Client: A leucine on a helix near the end of YjjA, an uncharacterized Escherichia coli protein, lies under several side chains of my nanobody.

The target is: ASWKDALSSAASELGNQNSTTQEGGWSLASLTNLLSSGNQALSADNMNNAAGILQYCAKQKLASVTDAENIKNQVLEKLGLNSEEQKEDTNYLDGIQGLLKTKDGQQLNLDNIGTTPLAEKVKTKACDLVLKQGLNFIS

The starting binder is: QLQLVESGGGLVQAGGSMRLSCAASGSGPSIVNGWHRQAPGKQRELVAAIIDDSTYYDDSVKGRFTISRDNTKNTVYLQMNSLKVEDTAVYYCARVERRGGPRYSYWGQGTQVTVSS

Co-folded model of the target and the binder:
Amino acid sequence: ASWKDALSSAASELGNQNSTTQEGGWSLASLTNLLSSGNQALSADNMNNAAGILQYCAKQKLASVTDAENIKNQVLEKLGLNSEEQKEDTNYLDGIQGLLKTKDGQQLNLDNIGTTPLAEKVKTKACDLVLKQGLNFIS
Amino acid sequence: QLQLVESGGGLVQAGGSMRLSCAASGSGPSIVNGWHRQAPGKQRELVAAIIDDSTYYDDSVKGRFTISRDNTKNTVYLQMNSLKVEDTAVYYCARVERRGGPRYSYWGQGTQVTVSS
């Protein structure tokens, strides 16, 4: 089982057949389901978490570093979350580590869904949606 | 007191173009300039924004709309090309300023854009 899962992970530039791999990431079926779900499965449920996710997206180069940091800074300013509060805010700190607290009531750790092309698509879609949330909030 | 005055809306056929203007009557450094729209029965949504010197667009208008700013006239524009019936909405300009520390948000009165098929 693990050698098959490892091999699928290593070969995953494109989605292979519908087989599931578990080593180092989520299955193709699960990732496909996230991409086809409504935007609430990949949008942050609060702006403190959104700001942390924007920092994560910038650090991982999943969005324009300049855009993500600029919007993050404006979100933090509007929230009134100063540098001392940032060190203690659980939603923000979770976001920095890639833990997205989604509007559909789930938690998705972007850092543990894998590095397959499909996983990268999920991460970039999440970063794009959270960036748009930030834009809406600060505009 | 700062006032935002939108102009340029009206009726246009699908595929056409229109330019909206938003003139500000006060002074202060703007940190965000944006255009929002609200179609009948829908929530107001951000269409385009300028934050510092960077521009951002909703996916539905990317490649068709261009936001720009003329700081000498204190005016922000939205150039709308290849208009679709789905773009029909009241368009509102928004401006955020930082005055002595706090953020202040200002909204225009709205201008109707109607795209006929």
């Amino acid at each position: 089982a693990s050698w098959k899962d490892a091999l699928s992970s290593a070969a995953s530039e494109l989605g292979n057949q519908n087989s599931t791999t578990q080593e180092g990431g989520w299955s193709l079926a699960s990732l496909t389901n996230l991409l086809s779900s409504g935007n609430q499965a990949l949008s942050a449920d609060n702006m403190n978490n959104a700001a942390g996710i924007l920092q994560y997206c910038a650090k991982q180069k999943l969005a324009s570093v300049t855009d993500a940091e600029n919007i993050k800074n404006q979100v933090l300013e509007k929230l009134g979350l100063n540098s001392e509060e940032q060190k203690e805010d659980t939603n923000y700190l979770d976001g920095i580590q890639g833990l997205l607290k989604t509007k559909d009531g789930q938690q998705l750790n972007l850092d543990n869904i894998g590095t397959t092309p499909l996983a990268e698509k999920v991460k970039t879609k999440a970063c794009d949606l959270v960036l748009k949330q930030g834009l809406n909030f600060i505009s | 007191q700062l006032q935002l005055v939108e102009s340029g809306g009206g009726l246009v056929q699908a595929g056409g173009s229109m330019r909206l203007s938003c003139a500000a009557s006060g002074s202060g450094p703007s940190i965000v300039n944006g255009w929002h729209r609200q179609a009948p029965g829908k929530q107001r949504e951000l269409v385009a924004a300028i934050i510092d010197d960077s521009t951002y667009y909703d996916d539905s208008v990317k490649g068709r709309f261009t936001i720009s700013r003329d700081n000498t006239k204190n005016t922000v524009y939205l150039q709308m090309n290849s208009l679709k019936v789905e773009d029909t909405a009241v368009y509102y300009c928004a401006r955020v300023e930082r005055r002595g520390g706090p953020r202040y948000s200002y909204w225009g009165q709205g201008t109707q854009v109607t795209v006929s098929s």

How do they meet?

Consultant: That leucine is L135, numbering each chain sequentially rather than by an antibody scheme. The binder surrounds it with framework L46 and CDR2 residues I51 and Y56. In CDR1, V32 rests against the target's terminal S139, while R98 and R103 in CDR3 form salt bridges with target E77. All structures and outcomes here are computed predictions, not measurements.

Client: What does the first trial, S30T/N33D/R103L, do to the binder?

Consultant: It is inferior by the score, so the start remains the baseline. Leucine cannot reproduce R103's salt bridge to target E77 or its hydrogen bonds to Q74 and the I138 backbone. That may matter more than the CDR1 substitutions, where neither original residue has a stable contact, but the new pose is uncertain and the effects cannot be separated.

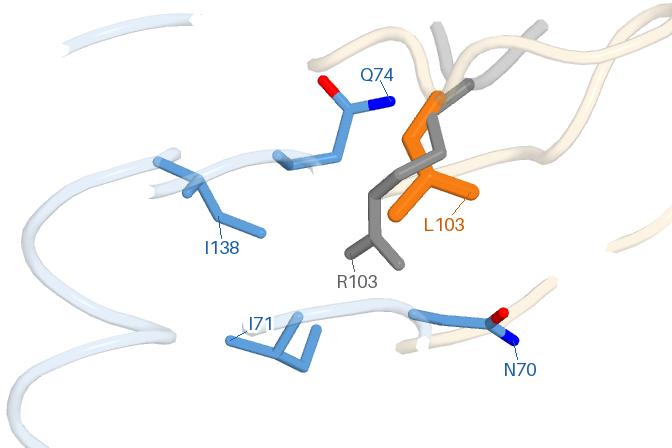
R103L near target N70, I71, Q74 and I138, with the old binder overlaid on the new pose, the old side chain gray, the new orange and target residues blue. Dashes in these pictures mark polar contacts in a single prediction; only those that persist from model to model count as bonds in the text.

Client: And V32K alone?

Consultant: That is predicted to impair binding greatly. A small hydrophobic side chain against target S139 becomes long and charged, and the binder has no reliable placement. Lysine may be hard to accommodate in this part of the interface.

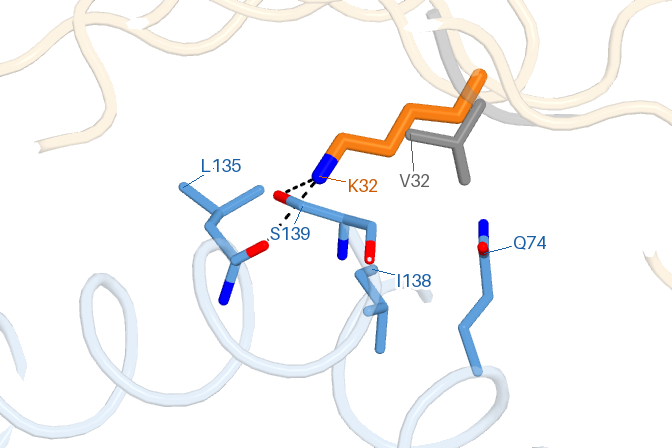
V32K with target Q74, L135, I138 and S139.

Client: What about I31L/S54T/R98Y?

Consultant: By the score, it is far inferior. Binder I31 only grazes target Q74 and E77, as S54 does D67, whereas R98 has a salt bridge to E77 that tyrosine cannot make. Losing the charge could contribute, but without a trustworthy pose I cannot single it out.

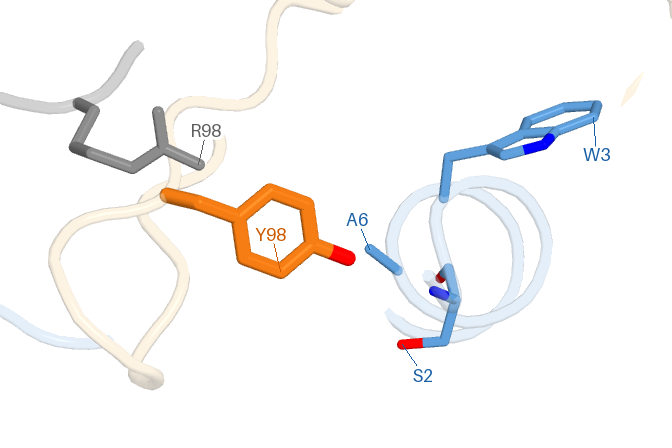
R98Y with target S2, W3 and A6, the old binder overlaid on the new pose.

Client: Suppose we combine S30T/V32K/R103L?

Consultant: This too is far inferior by the score. It replaces both the valine against target S139 and an arginine paired with E77, and no dependable pose emerges. V32K is damaging by itself, so it could account for much of the drop.

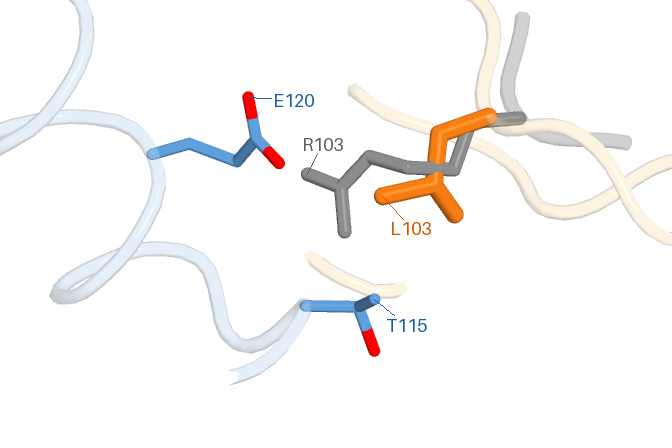
R103L with target T115 and E120, the old binder overlaid on the new pose.

Client: How does S30Y/V32F/N33D fare?

Consultant: It scores about level, and the start stays the baseline. F32 lies against target S139 as valine does, while Y30 and D33 find no lasting partner. Binder I31, A49 and the I51 backbone pick up contacts with target Q74, L135 and N70, respectively. Extra contacts need not mean a better design.

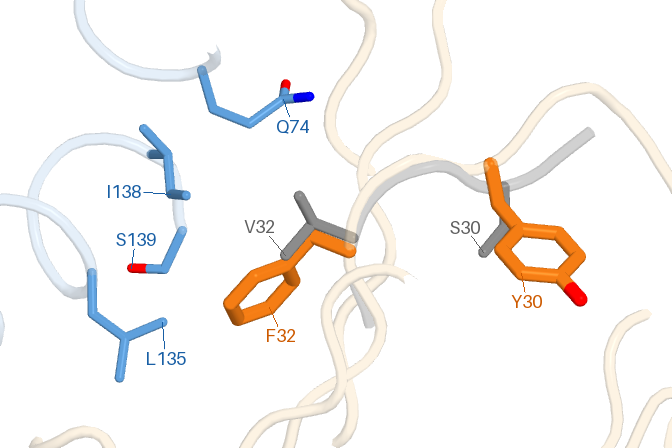
V32F/S30Y with target Q74, L135, I138 and S139.

Client: What happens with G28S/I51L/Y56F?

Consultant: It is predicted to improve binding and becomes the baseline. Binder position 51 moves from target L135 and I138 to N70 and I71. F56 lacks tyrosine's hydroxyl and loses the hydrogen bond to target D67, but keeps its packing and adds L131, a suitably hydrophobic neighbor. Binder S54 now hydrogen-bonds to D67 instead. S28 has no consistent contact, so I suspect the CDR2 changes, though this trial isolates neither.

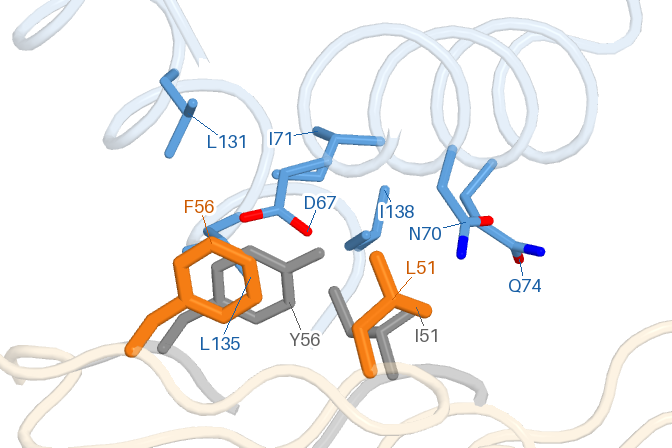
Y56F/I51L with target D67, N70, I71, L131, L135 and I138.

Client: What if we make just the reversal L51I?

Consultant: The result is inferior by the score, so L51 stays. Isoleucine keeps target I71 and regains L135 and I138, but leaves N70. Binder V96 and R98 also gain packing, to no net benefit. Both isomers are hydrophobic, so shape is the likely difference: leucine branches farther from the backbone and may fit better against the helix carrying N70 and I71.

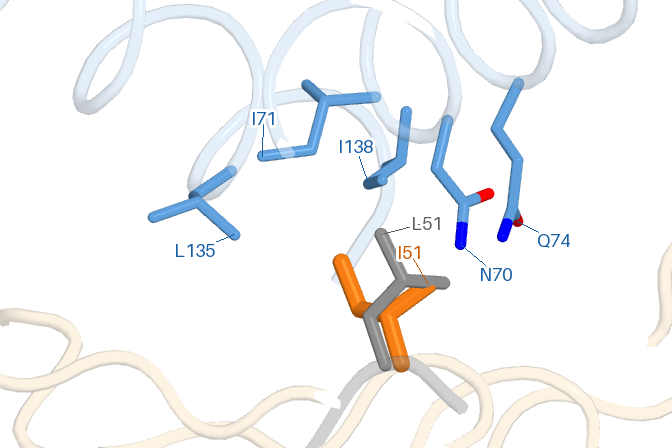
L51I with target N70, I71, Q74, L135 and I138.

Client: How about V32Q?

Consultant: Superior by the score, it is the new baseline. Where valine simply touches target S139, glutamine hydrogen-bonds to it and to the L135 backbone, and lies against I138. A neutral amide can both donate and accept hydrogen bonds, which may suit this chain end better than lysine's charge. Elsewhere, the binder's Y57 backbone gains a hydrogen bond to target K132, although binder D59 and K62 sit near like charges on D128 and K132.

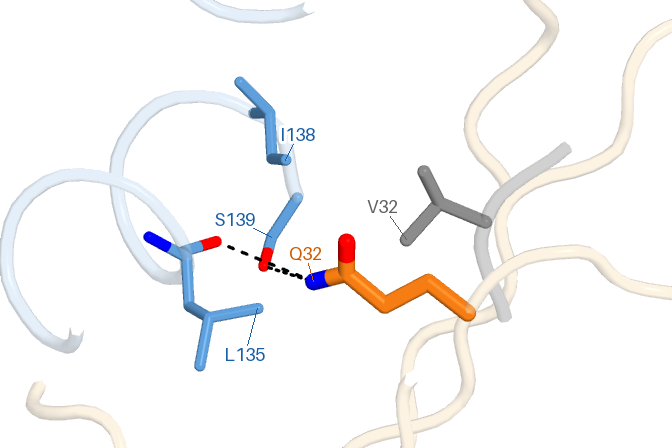
V32Q with target L135, I138 and S139.

Client: And R103W on that baseline?

Consultant: Predicted binding is severely impaired. Here arginine hydrogen-bonds to target Q74 and the I138 backbone and leans on E77 and I138. A rigid, bulky indole may not fit these surroundings, but the pose is too uncertain to show why.

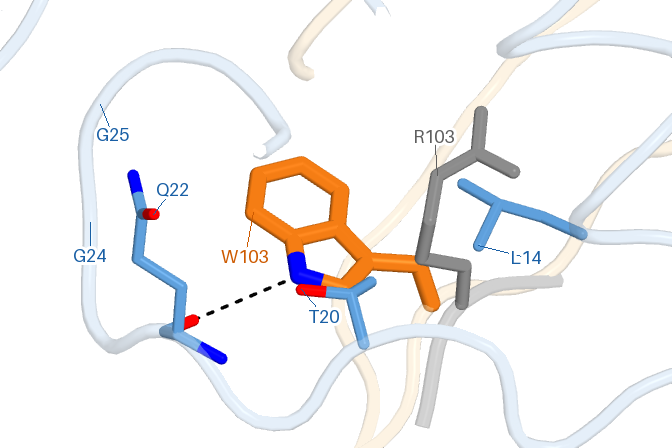
R103W with target L14, T20 and Q22, the old binder overlaid on the new pose.

Client: What does F56I/R98K/R103Y give?

Consultant: The score is essentially unchanged, and the baseline stands. The pose shifts: I56 keeps target L131 and L135 but trades D67 for K132, and K98 merely brushes N70, with no salt bridge to E77. Y103 hydrogen-bonds to target N70 and lies along N73 and Q74. Binder Q32 switches to target Q74, while binder H36 bonds to S139. The gains and losses seem to cancel.

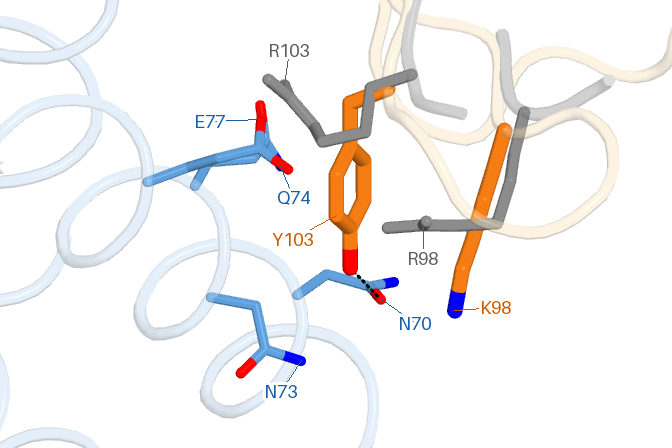
R103Y/R98K with target N70, N73, Q74 and E77, the old binder overlaid on the new pose.

Client: And Q32K/F56Y/R103L?

Consultant: That design is far inferior by the score. It removes the side chains that hydrogen-bond to target Q74, L135, I138 and S139, and restores the hydroxyl at binder position 56. No convincing pose results. Lysine at 32 is again a suspect, though not isolated here.

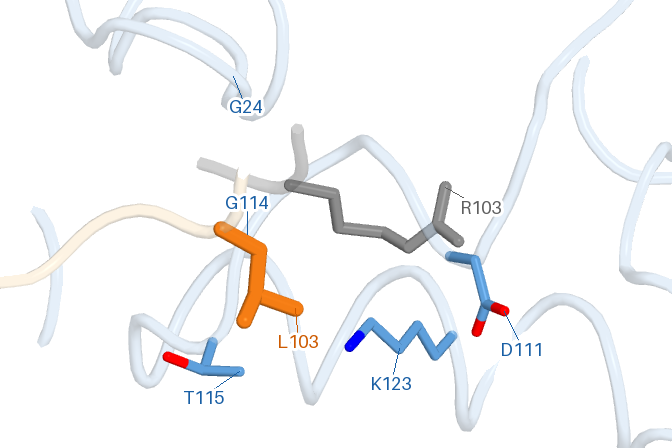
R103L with target D111, T115 and K123, the old binder overlaid on the new pose.

Client: What comes of A49Y/D53L/R103W?

Consultant: Binding is predicted to improve, and all three substitutions enter the baseline. In CDR2, Y49 reaches target L135, where alanine has no steady contact; position 53 has none before or after. W103 rests on target Q74 and hydrogen-bonds to E77. Binder Q32 leaves the chain end for Q74, and framework H36 engages target N136 and S139.

Since R103W alone scores so poorly, its effect depends on one or both companions. Perhaps Y49 fills space over L135 and seats the binder so that the indole fits.

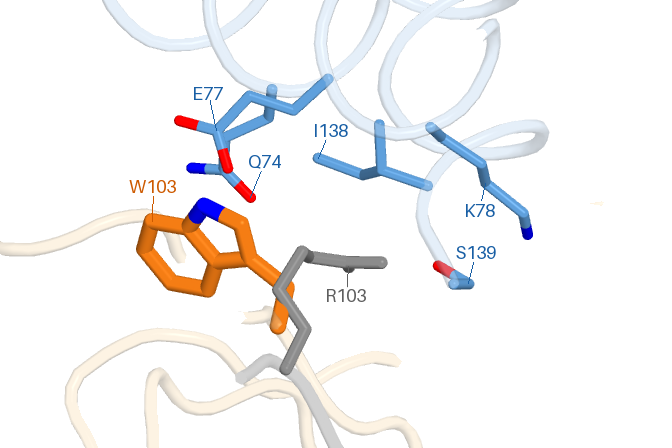
R103W with target Q74, E77, K78, I138 and S139.

Client: How does D52Q/R99G/P102I compare?

Consultant: It makes no clear difference to the score and is not kept. None of the original residues holds a stable contact. Afterward, the binder backbone at 52 and 53 hydrogen-bonds to target D67, I102 skims E77, and G99 stays unengaged. Binder Y49 gains a hydrogen bond to target S139, but H36 loses its bonds to N136 and S139, possibly offsetting the gains.

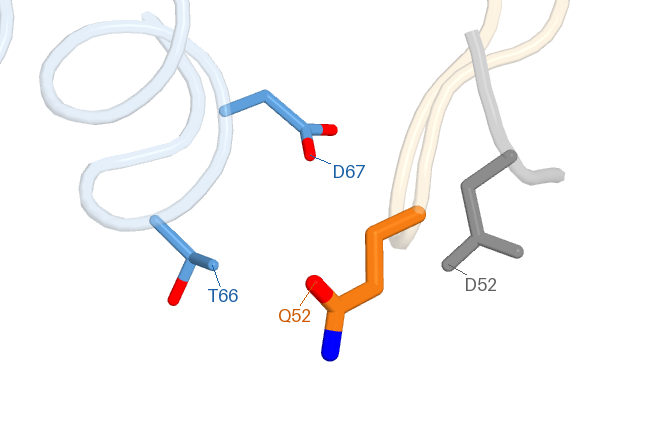
D52Q with target T66 and D67.

Client: What about Q32F/Y49A/W103L?

Consultant: A large impairment of binding is predicted, so the baseline holds. F32 and L103 cannot supply the side-chain hydrogen bonds to target Q74 and E77, and alanine removes the ring over L135. With no reliable pose, any of these could contribute.

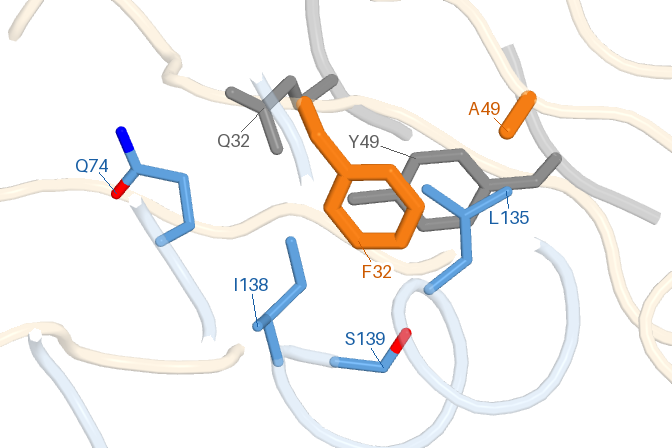
Q32F/Y49A with target Q74, L135, I138 and S139.

Client: Which design is best overall?

Consultant: The one carrying G28S/V32Q/A49Y/I51L/D53L/Y56F/R103W. It is far superior to the start by the score, and its interface is predicted with confidence.

Its sequence is: QLQLVESGGGLVQAGGSMRLSCAASGSSPSIQNGWHRQAPGKQRELVAYILDLSTFYDDSVKGRFTISRDNTKNTVYLQMNSLKVEDTAVYYCARVERRGGPWYSYWGQGTQVTVSS

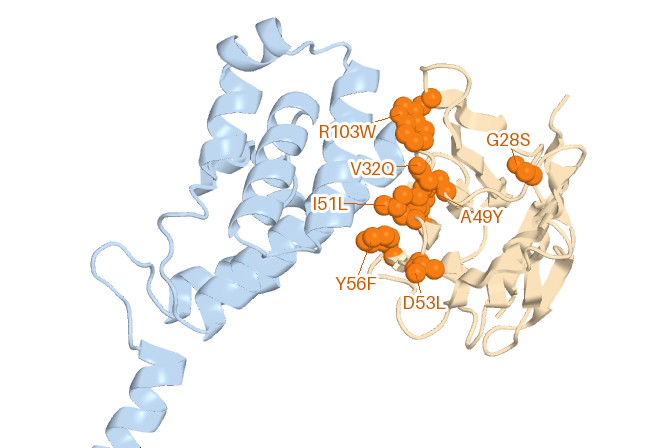
The whole final complex, with the target pale blue, the binder pale orange and side chains that differ from the start as orange spheres.

Client: So what does this target want from a binder?

Consultant: The predictions favor hydrophobic cover for target I71, L131 and L135, supplied by binder L46, Y49, L51 and F56, with leucine preferred to isoleucine at 51. Polar partners surround that patch: binder Q32 meets target Q74, S54 meets D67, and H36 meets N136 and S139. Salt bridges join binder R98 to target E77, and binder D59 to K125 and K132.

At binder position 32, they favor neutral, hydrogen-bonding glutamine and disfavor lysine. At 103, arginine, tyrosine and tryptophan each find a hydrogen bond in a suitable setting, but tryptophan is favored only alongside A49Y/D53L. Leucine there is best avoided, with the caveat that it only appears together with other substitutions.